# Swapping nanobody residues against a Synergistes jonesii protein

The target is a colicin D immunity protein domain-containing protein from Synergistes jonesii, possibly just one domain of it. The site is a mostly helical surface where acidic side chains mix with aromatic and aliphatic ones.

Target sequence: MEEVIETKAGIQFKEMCEKLVAGELSAKDFAHQYLDLWDGEYDQISEWEYNTYLDDLIMSVSLYEPDPNVYEAEKEDGLLNDDALLADVKKYLEVYREAKNKSDFISHAQNGLFQ

Starting nanobody (VHH): DVQLVESGGGLVQAGGSLRLSCAASGFTPDYSFWYWGRQAPGKGREWVSGIFSKKNITAYASSVKGRFTISRDNAKNTLYLQMNNLKPEDTALYYCVKIDIDLDDEEPDFDSRRYWGQGTQVTVSS

A model of the two together, with the target as the first chain:
Amino acid sequence: MEEVIETKAGIQFKEMCEKLVAGELSAKDFAHQYLDLWDGEYDQISEWEYNTYLDDLIMSVSLYEPDPNVYEAEKEDGLLNDDALLADVKKYLEVYREAKNKSDFISHAQNGLFQ
Amino acid sequence: DVQLVESGGGLVQAGGSLRLSCAASGFTPDYSFWYWGRQAPGKGREWVSGIFSKKNITAYASSVKGRFTISRDNAKNTLYLQMNNLKPEDTALYYCVKIDIDLDDEEPDFDSRRYWGQGTQVTVSS
Repeated sequence: MEEVIETKAGIQFKEMCEKLVAGELSAKDFAHQYLDLWDGEYDQISEWEYNTYLDDLIMSVSLYEPDPNVYEAEKEDGLLNDDALLADVKKYLEVYREAKNKSDFISHAQNGLFQ
Repeated sequence: DVQLVESGGGLVQAGGSLRLSCAASGFTPDYSFWYWGRQAPGKGREWVSGIFSKKNITAYASSVKGRFTISRDNAKNTLYLQMNNLKPEDTALYYCVKIDIDLDDEEPDFDSRRYWGQGTQVTVSS
């Protein structure tokens, strides 16, 4: 079982996902910025962050097709349009938050003397 | 123009191994993403494994983790999939996809070109 460790790079990924969900980034800009950050910072994230949601997220970004004409022509190939990418990111953020909240609850129960 | 040709498929008994290759011809930029997909008869396409960025970061579908290994040889412009401990449910047409990403500094937009192979058949007998 991997230790829960939030890293500076992992928080950057999380904040980018939050901006997409909040409507502060388009799906296309999110995908570009995600790939940029991934290429530069992937070795700075923890195993917990990677295995919890970031490996699934890179898969979804690899399936993302921003051109609606290409998407419609090839949608049976398993590609994602803007809405499908957003839906995946919402799901992955929920998985991350549930995992983090569970870890925080256990930690607070074990260390309740200081809360 | 990029063309992708898969090879290495065939008939194998359950528990066996195969190594698939996907050779690209034509120009290949440094920033390419490659993945393998598969399609069983009468079913939709399934993403299997990808290798991303010039640092060869890999990801796997949960159904193949620990059994399949993706790799690439940049000098040969070739993607590989080593498949071990094969099961009848792995029977499918396996195809490669190459995505050339333009990360131009002047353009913040995601811009990609996606190339598809025609596939190589893998059949796993029980």

All structures and binding outcomes here are computed, not measured. Numbering runs sequentially along each chain, without an antibody scheme. Target residues are labelled as such, and all others belong to the binder.

## Trial 1: serine 53 to leucine, isoleucine 101 to valine, glutamate 107 to aspartate

Ser53 in CDR2 grazes target Asp39. In CDR3, Ile101 grazes target Leu35, and Glu107 has no steady partner.

The predicted outcome is a large loss of binding, so the starting design stays. The variant cannot be placed reliably, and such light original contacts don't explain why.

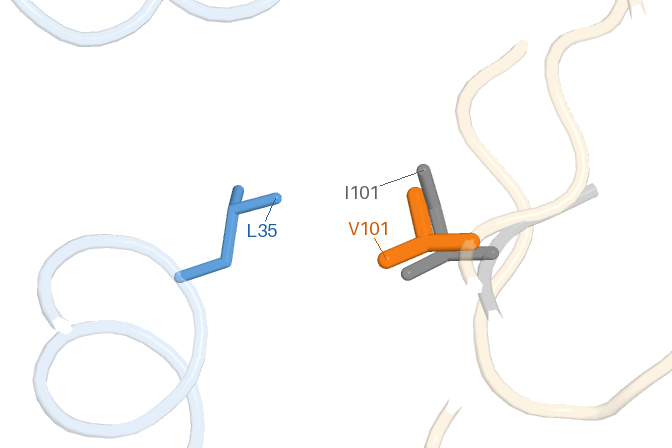
Isoleucine 101 to valine near target Leu35, overlaid on the earlier pose, with the old side chain gray, the new orange and target residues blue. Throughout, dashed lines are the polar contacts of just the one model drawn; only those that persist from model to model count as bonds in the text.

## Trial 2: lysine 55 to threonine, glutamate 107 to glutamine, proline 108 to asparagine, serine 112 to proline

Lys55 in CDR2 hydrogen-bonds to the target's Asp39 backbone and rests on its Tyr42. In CDR3, Pro108 brushes target His32, while Glu107 and Ser112 lack lasting contacts.

With these swaps, the complex is predicted to form more readily, and all four carry forward. Thr55 keeps target Tyr42, Asn108 hydrogen-bonds to target Asp29 and His32, and Pro112 meets target Pro66. Lys54 also gains a salt bridge to target Asp39. Better CDR3 anchoring is plausible, though no swap is isolated.

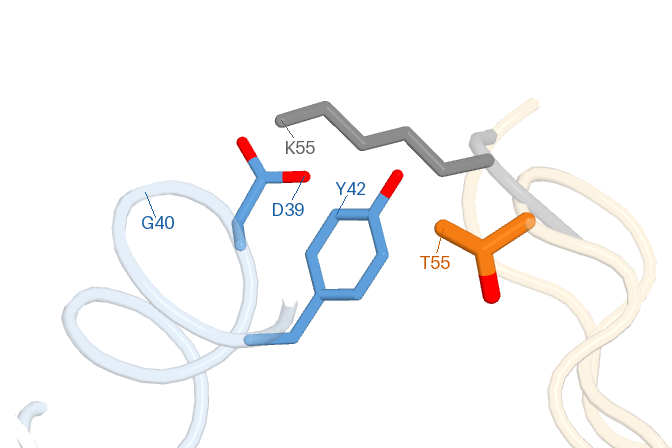
Lysine 55 to threonine, with target Asp39, Gly40 and Tyr42.

## Trial 3: tyrosine 31 to phenylalanine

Tyr31 in CDR1 lies against target Asp39 and hydrogen-bonds to it.

Against the best design so far, the computed result is a wash, and the swap is dropped. Phe31 lacks the hydroxyl and holds no steady contact, suggesting that the bond adds little.

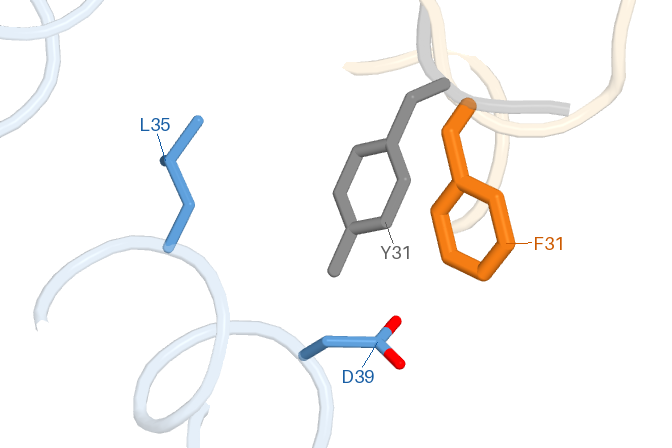
Tyrosine 31 to phenylalanine, with target Leu35 and Asp39.

## Trial 4: phenylalanine 52 to aspartate, isoleucine 57 to valine, asparagine 108 to glycine

In CDR2, Phe52 touches target Ile58, and Ile57 sits against target Trp38, Tyr42 and Tyr50. Asn108 bonds to target Asp29 and His32.

The outcome is no real change in predicted binding, so nothing is kept. Asp52 hydrogen-bonds to target Trp38, Val57 retains the aromatic contacts, and Gly108 keeps only a backbone bond to target His32. Gains and losses may cancel.

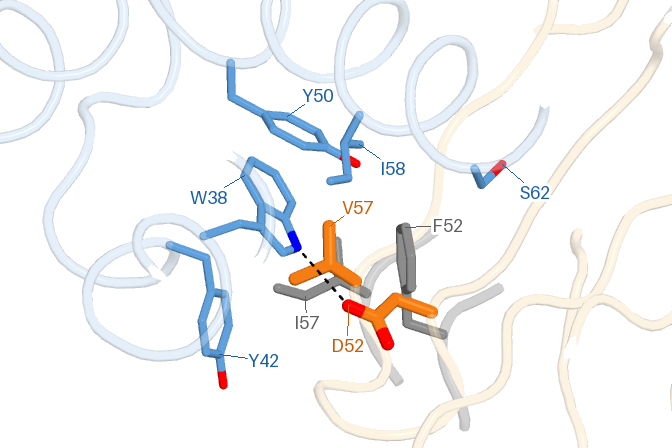
Isoleucine 57 to valine and phenylalanine 52 to aspartate, with target Trp38, Tyr42, Tyr50 and Ile58.

## Trial 5: phenylalanine 33 to valine, isoleucine 57 to glutamate, asparagine 108 to histidine, phenylalanine 110 to glutamate

Phe33 in CDR1 contacts target Met59 and Ser62, Ile57 the target's aromatic cluster, and Asn108 target Asp29 and His32. Phe110 in CDR3 nestles among target Ala31, His32, Leu35, Val61, Tyr64 and Pro66.

After these swaps, the modelled complex forms far less readily, and they are discarded. No dependable pose emerges. Putting carboxylates into nonpolar patches on an acidic target is a likely cause.

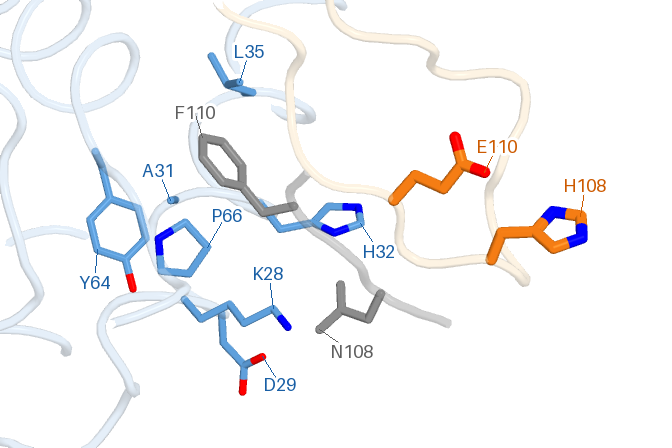
Phenylalanine 110 to glutamate and asparagine 108 to histidine, overlaid on the earlier pose near target Asp29, His32 and Tyr64.

## Trial 6: aspartate 30 to arginine

Asp30 in CDR1 has no regular partner on the target.

Compared with the best design so far, predicted binding is about level, and Asp30 stays. Arg30 forms a salt bridge with target Asp36, but the pairing may only repay the cost of shedding water.

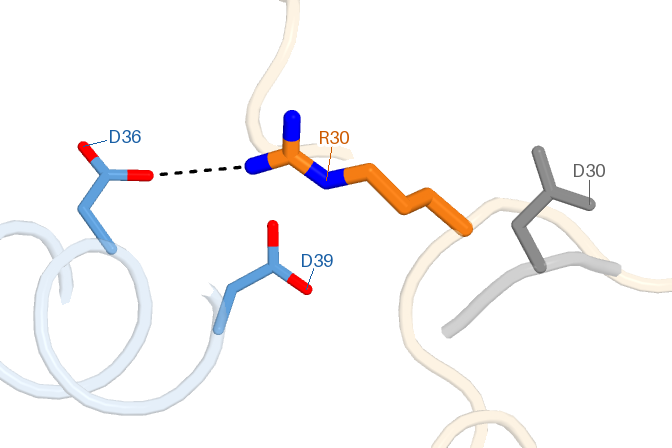
Aspartate 30 to arginine, with target Asp36 and Asp39.

## Trial 7: leucine 103 to serine

Leu103 in CDR3 leans on target His32 and Leu35.

The computed outcome is essentially unchanged binding, and the swap is not kept. Ser103 loses those contacts, and Asp109 loses its backbone bond to target His32, so these interactions seem dispensable here.

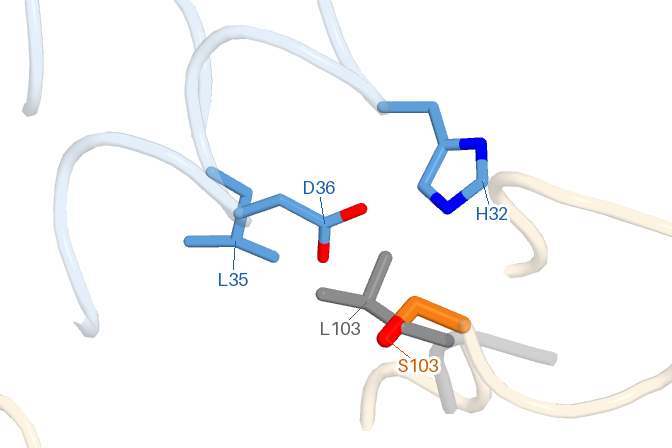
Leucine 103 to serine, with target His32, Leu35 and Asp36.

## Trial 8: isoleucine 57 to valine

Ile57, which touches target Trp38, Tyr42 and Tyr50, now changes alone.

With this swap, the complex is expected to form more readily, and Val57 carries forward. Its partners are the same, so contacts don't explain the gain, though the smaller branched side chain may fit more comfortably. Its companions in trial 4 presumably masked the benefit.

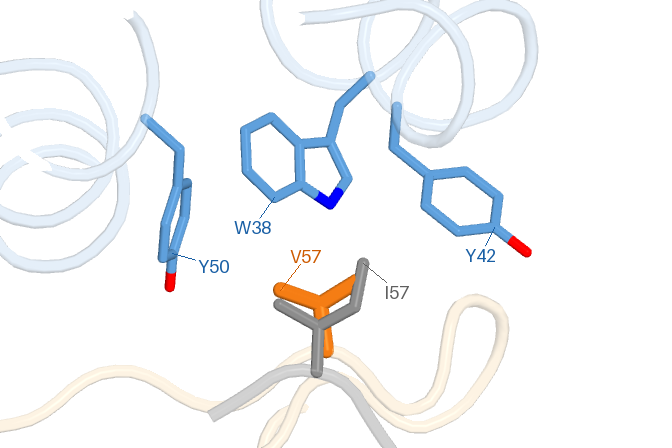
Isoleucine 57 to valine, with target Trp38, Tyr42 and Tyr50.

## Trial 9: phenylalanine 33 to tryptophan, tyrosine 35 to aspartate, phenylalanine 110 to tyrosine

In CDR1, Phe33 touches target Ser62 and Tyr35 touches target Leu63. Phe110 occupies the patch around target Ala31, Val61 and Tyr64.

Relative to the best design so far, the prediction is a large loss, and the swaps are dropped. The binder finds no trustworthy placement. Crowding from larger side chains, or a charge beside target Leu63, could be responsible.

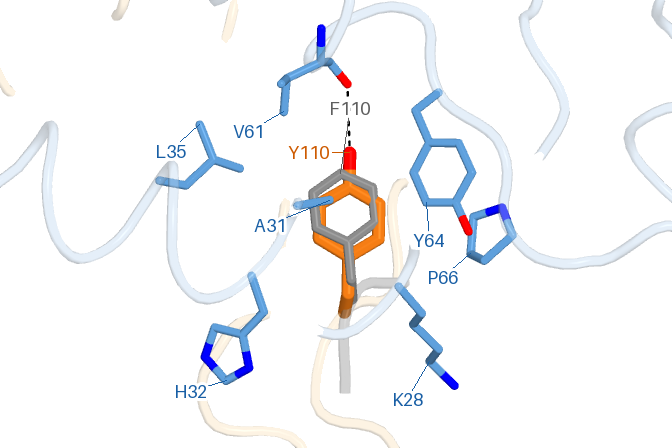
Phenylalanine 110 to tyrosine, with target Ala31, His32, Val61, Tyr64 and Pro66.

## Trial 10: valine 57 to leucine, aspartate 109 to phenylalanine

Val57 sits on the target's aromatic cluster. Asp109 in CDR3 makes a salt bridge to target Lys28 and a backbone bond to target His32.

The outcome is a loss of predicted binding, so neither swap stays. Leu57 misses target Tyr50, while Phe109 trades its polar interactions for contact with target His32 and Leu35. Either the altered branching or the missing charge pair could account for it.

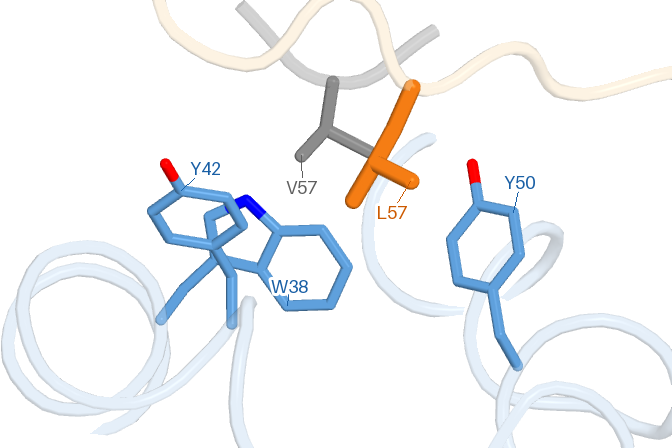
Valine 57 to leucine, with target Trp38, Tyr42 and Tyr50.

## Trial 11: phenylalanine 52 to aspartate, asparagine 56 to glycine, aspartate 100 to asparagine

Phe52 rests on target Ile58. Neither Asn56 in CDR2 nor Asp100 in CDR3 engages the target steadily.

Upon these swaps, the modelled complex forms more readily, and all three are kept. Asp52 hydrogen-bonds to target Trp38 while Phe33 takes over target Ile58, although Lys65 loses its salt bridge to target Asp55. Asp52 makes the same bond in trial 4 without a net gain, so the other swaps may contribute, perhaps through loop shape.

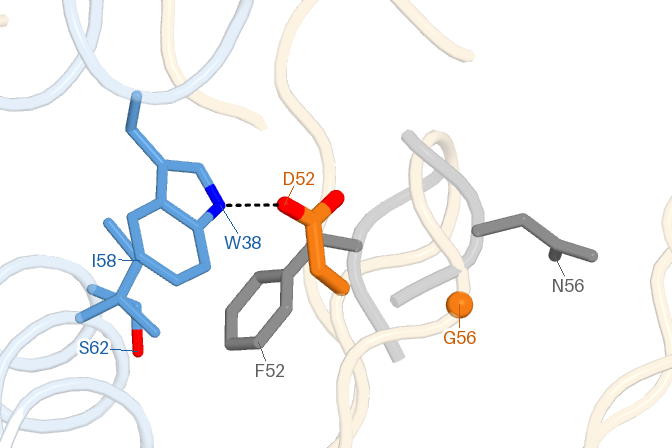
Phenylalanine 52 to aspartate and asparagine 56 to glycine, with target Trp38, Ile58 and Ser62.

## Trial 12: tyrosine 31 to lysine, tyrosine 35 to tryptophan, threonine 55 to serine, valine 57 to threonine

Tyr31 now touches the target's Leu35 and Asp39 and bonds to its Asp36. Tyr35 contacts the target's Leu63 and bonds to its Asp77 backbone. Thr55 meets target Tyr42, and Val57 target Trp38 and Tyr50.

Set against the best design so far, this is a large predicted loss, and nothing carries forward. Yet Lys31 forms salt bridges with target Asp36 and Asp39, Thr57 hydrogen-bonds to target Tyr50, and Ser55 keeps its partner. Trp35 loses the backbone bond. Its bulk, or the cost of burying polar groups, may outweigh the new bonds.

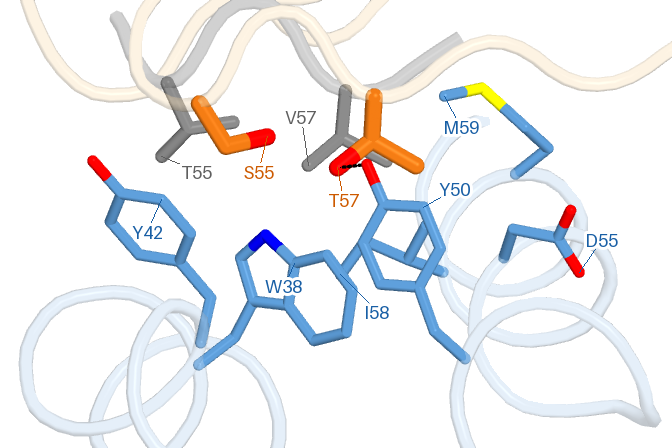
Valine 57 to threonine and threonine 55 to serine, with target Trp38, Tyr42, Tyr50 and Asp55.

## Trial 13: tyrosine 31 to phenylalanine, tyrosine 35 to histidine

Again, Tyr31 starts out bonded to target Asp36, and Tyr35 to the backbone of target Asp77.

The predicted outcome is a gain in binding, and both swaps are kept. Those bonds disappear, but Phe31 still touches target Leu35 and Asp39. His35 lies against the target's Met59 and Leu63 and hydrogen-bonds to its Ser62, while Arg114 gains a salt bridge to target Glu74. A compact ring that both packs and bonds makes His35 the likelier contributor, though Phe31 was neutral alone only in an earlier background.

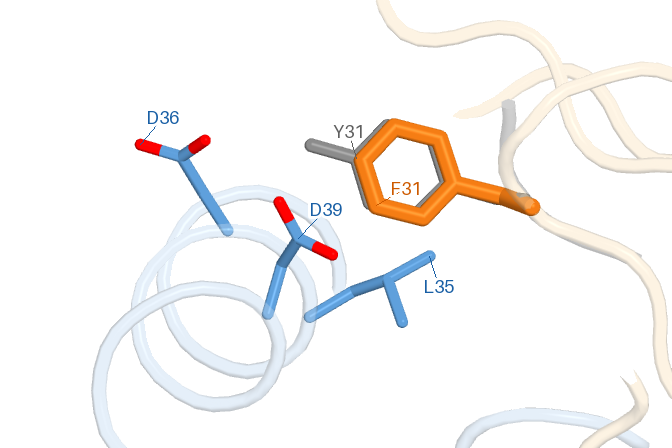
Tyrosine 31 to phenylalanine, with target Leu35, Asp36 and Asp39.

## Trial 14: aspartate 104 to leucine, aspartate 105 to phenylalanine, asparagine 108 to arginine

In CDR3, Asp104 skims target His32, and Asp105 bonds to it while sitting near the like-charged target Asp36. Asn108 bonds to target Asp29.

With these swaps, the complex is predicted to form far less readily, so they are dropped. Leu104 makes only glancing contacts and Arg108 no steady ones. Phe105 reaches target Lys28, Ala31, His32 and Pro66, partly the patch used by Phe110. This suggests a rearranged loop that has lost its polar anchors.

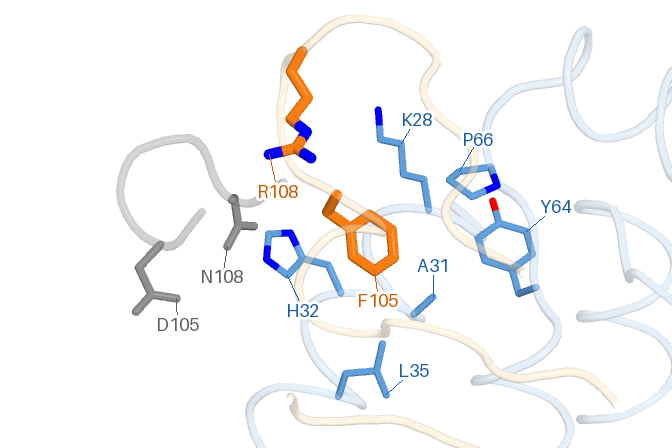
Aspartate 105 to phenylalanine and asparagine 108 to arginine near target Lys28, His32 and Pro66, with the old binder overlaid on the new pose.

## Trial 15: threonine 55 to alanine, threonine 58 to valine

In CDR2, Thr55 touches target Tyr42, and the Thr58 backbone hydrogen-bonds to target Tyr50.

Next to the best design so far, the computed result is a large loss, and both threonines stay. Ala55 still touches target Tyr42, but Val58 loses the bond and only grazes target Asp55 and Met59. Distant CDR3 contacts also slip, so the binder may have shifted.

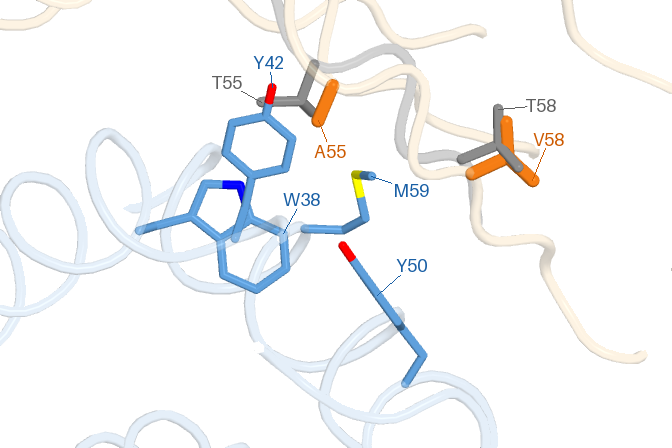
Threonine 58 to valine and threonine 55 to alanine, with target Trp38, Tyr42, Tyr50 and Met59.

## The overall best design and what the target wants

The best design comes from trial 13 and accumulates the swaps of trials 2, 8, 11 and 13. It is predicted to bind far better than the start, with a confidently modelled interface.

Final sequence: DVQLVESGGGLVQAGGSLRLSCAASGFTPDFSFWHWGRQAPGKGREWVSGIDSKTGVTAYASSVKGRFTISRDNAKNTLYLQMNNLKPEDTALYYCVKINIDLDDEQNDFDPRRYWGQGTQVTVSS

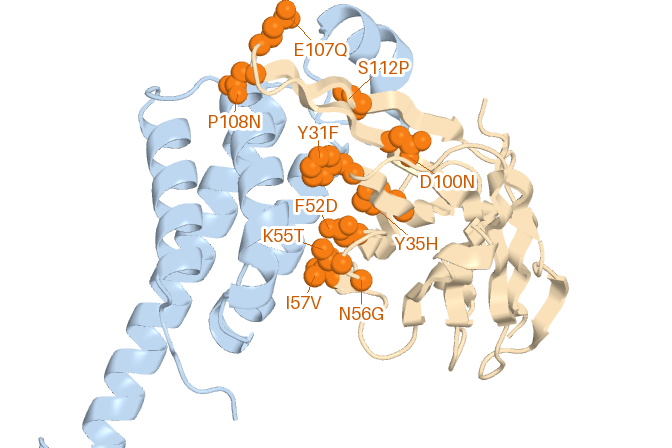
The whole final complex, with the target pale blue, the binder pale orange and side chains that differ from the start as orange spheres.

The predictions favor closely fitted nonpolar contacts: Phe33 on target Leu35 and Ile58, Val57 on target Trp38 and Tyr50, and Phe110 among target Ala31, Val61, Tyr64 and Pro66. Around these, they favor compact polar groups, with His35 bonding to target Ser62, Asp52 to target Trp38, Asn108 to target Asp29, and the Thr58 backbone to target Tyr50. Arg45, Lys54 and Arg114 meet target acids, while Asp109 pairs with target Lys28. Among the kept swaps, only valine 57 shows a predicted benefit on its own.

The predictions disfavor combinations that put charge or extra bulk at positions 35, 57 or 110, resize Phe33, replace both Thr55 and Thr58, or turn CDR3's contacting aspartates hydrophobic. Positions 30 and 103 tolerate the swaps tried, and an added salt bridge alone is no reason to expect tighter binding.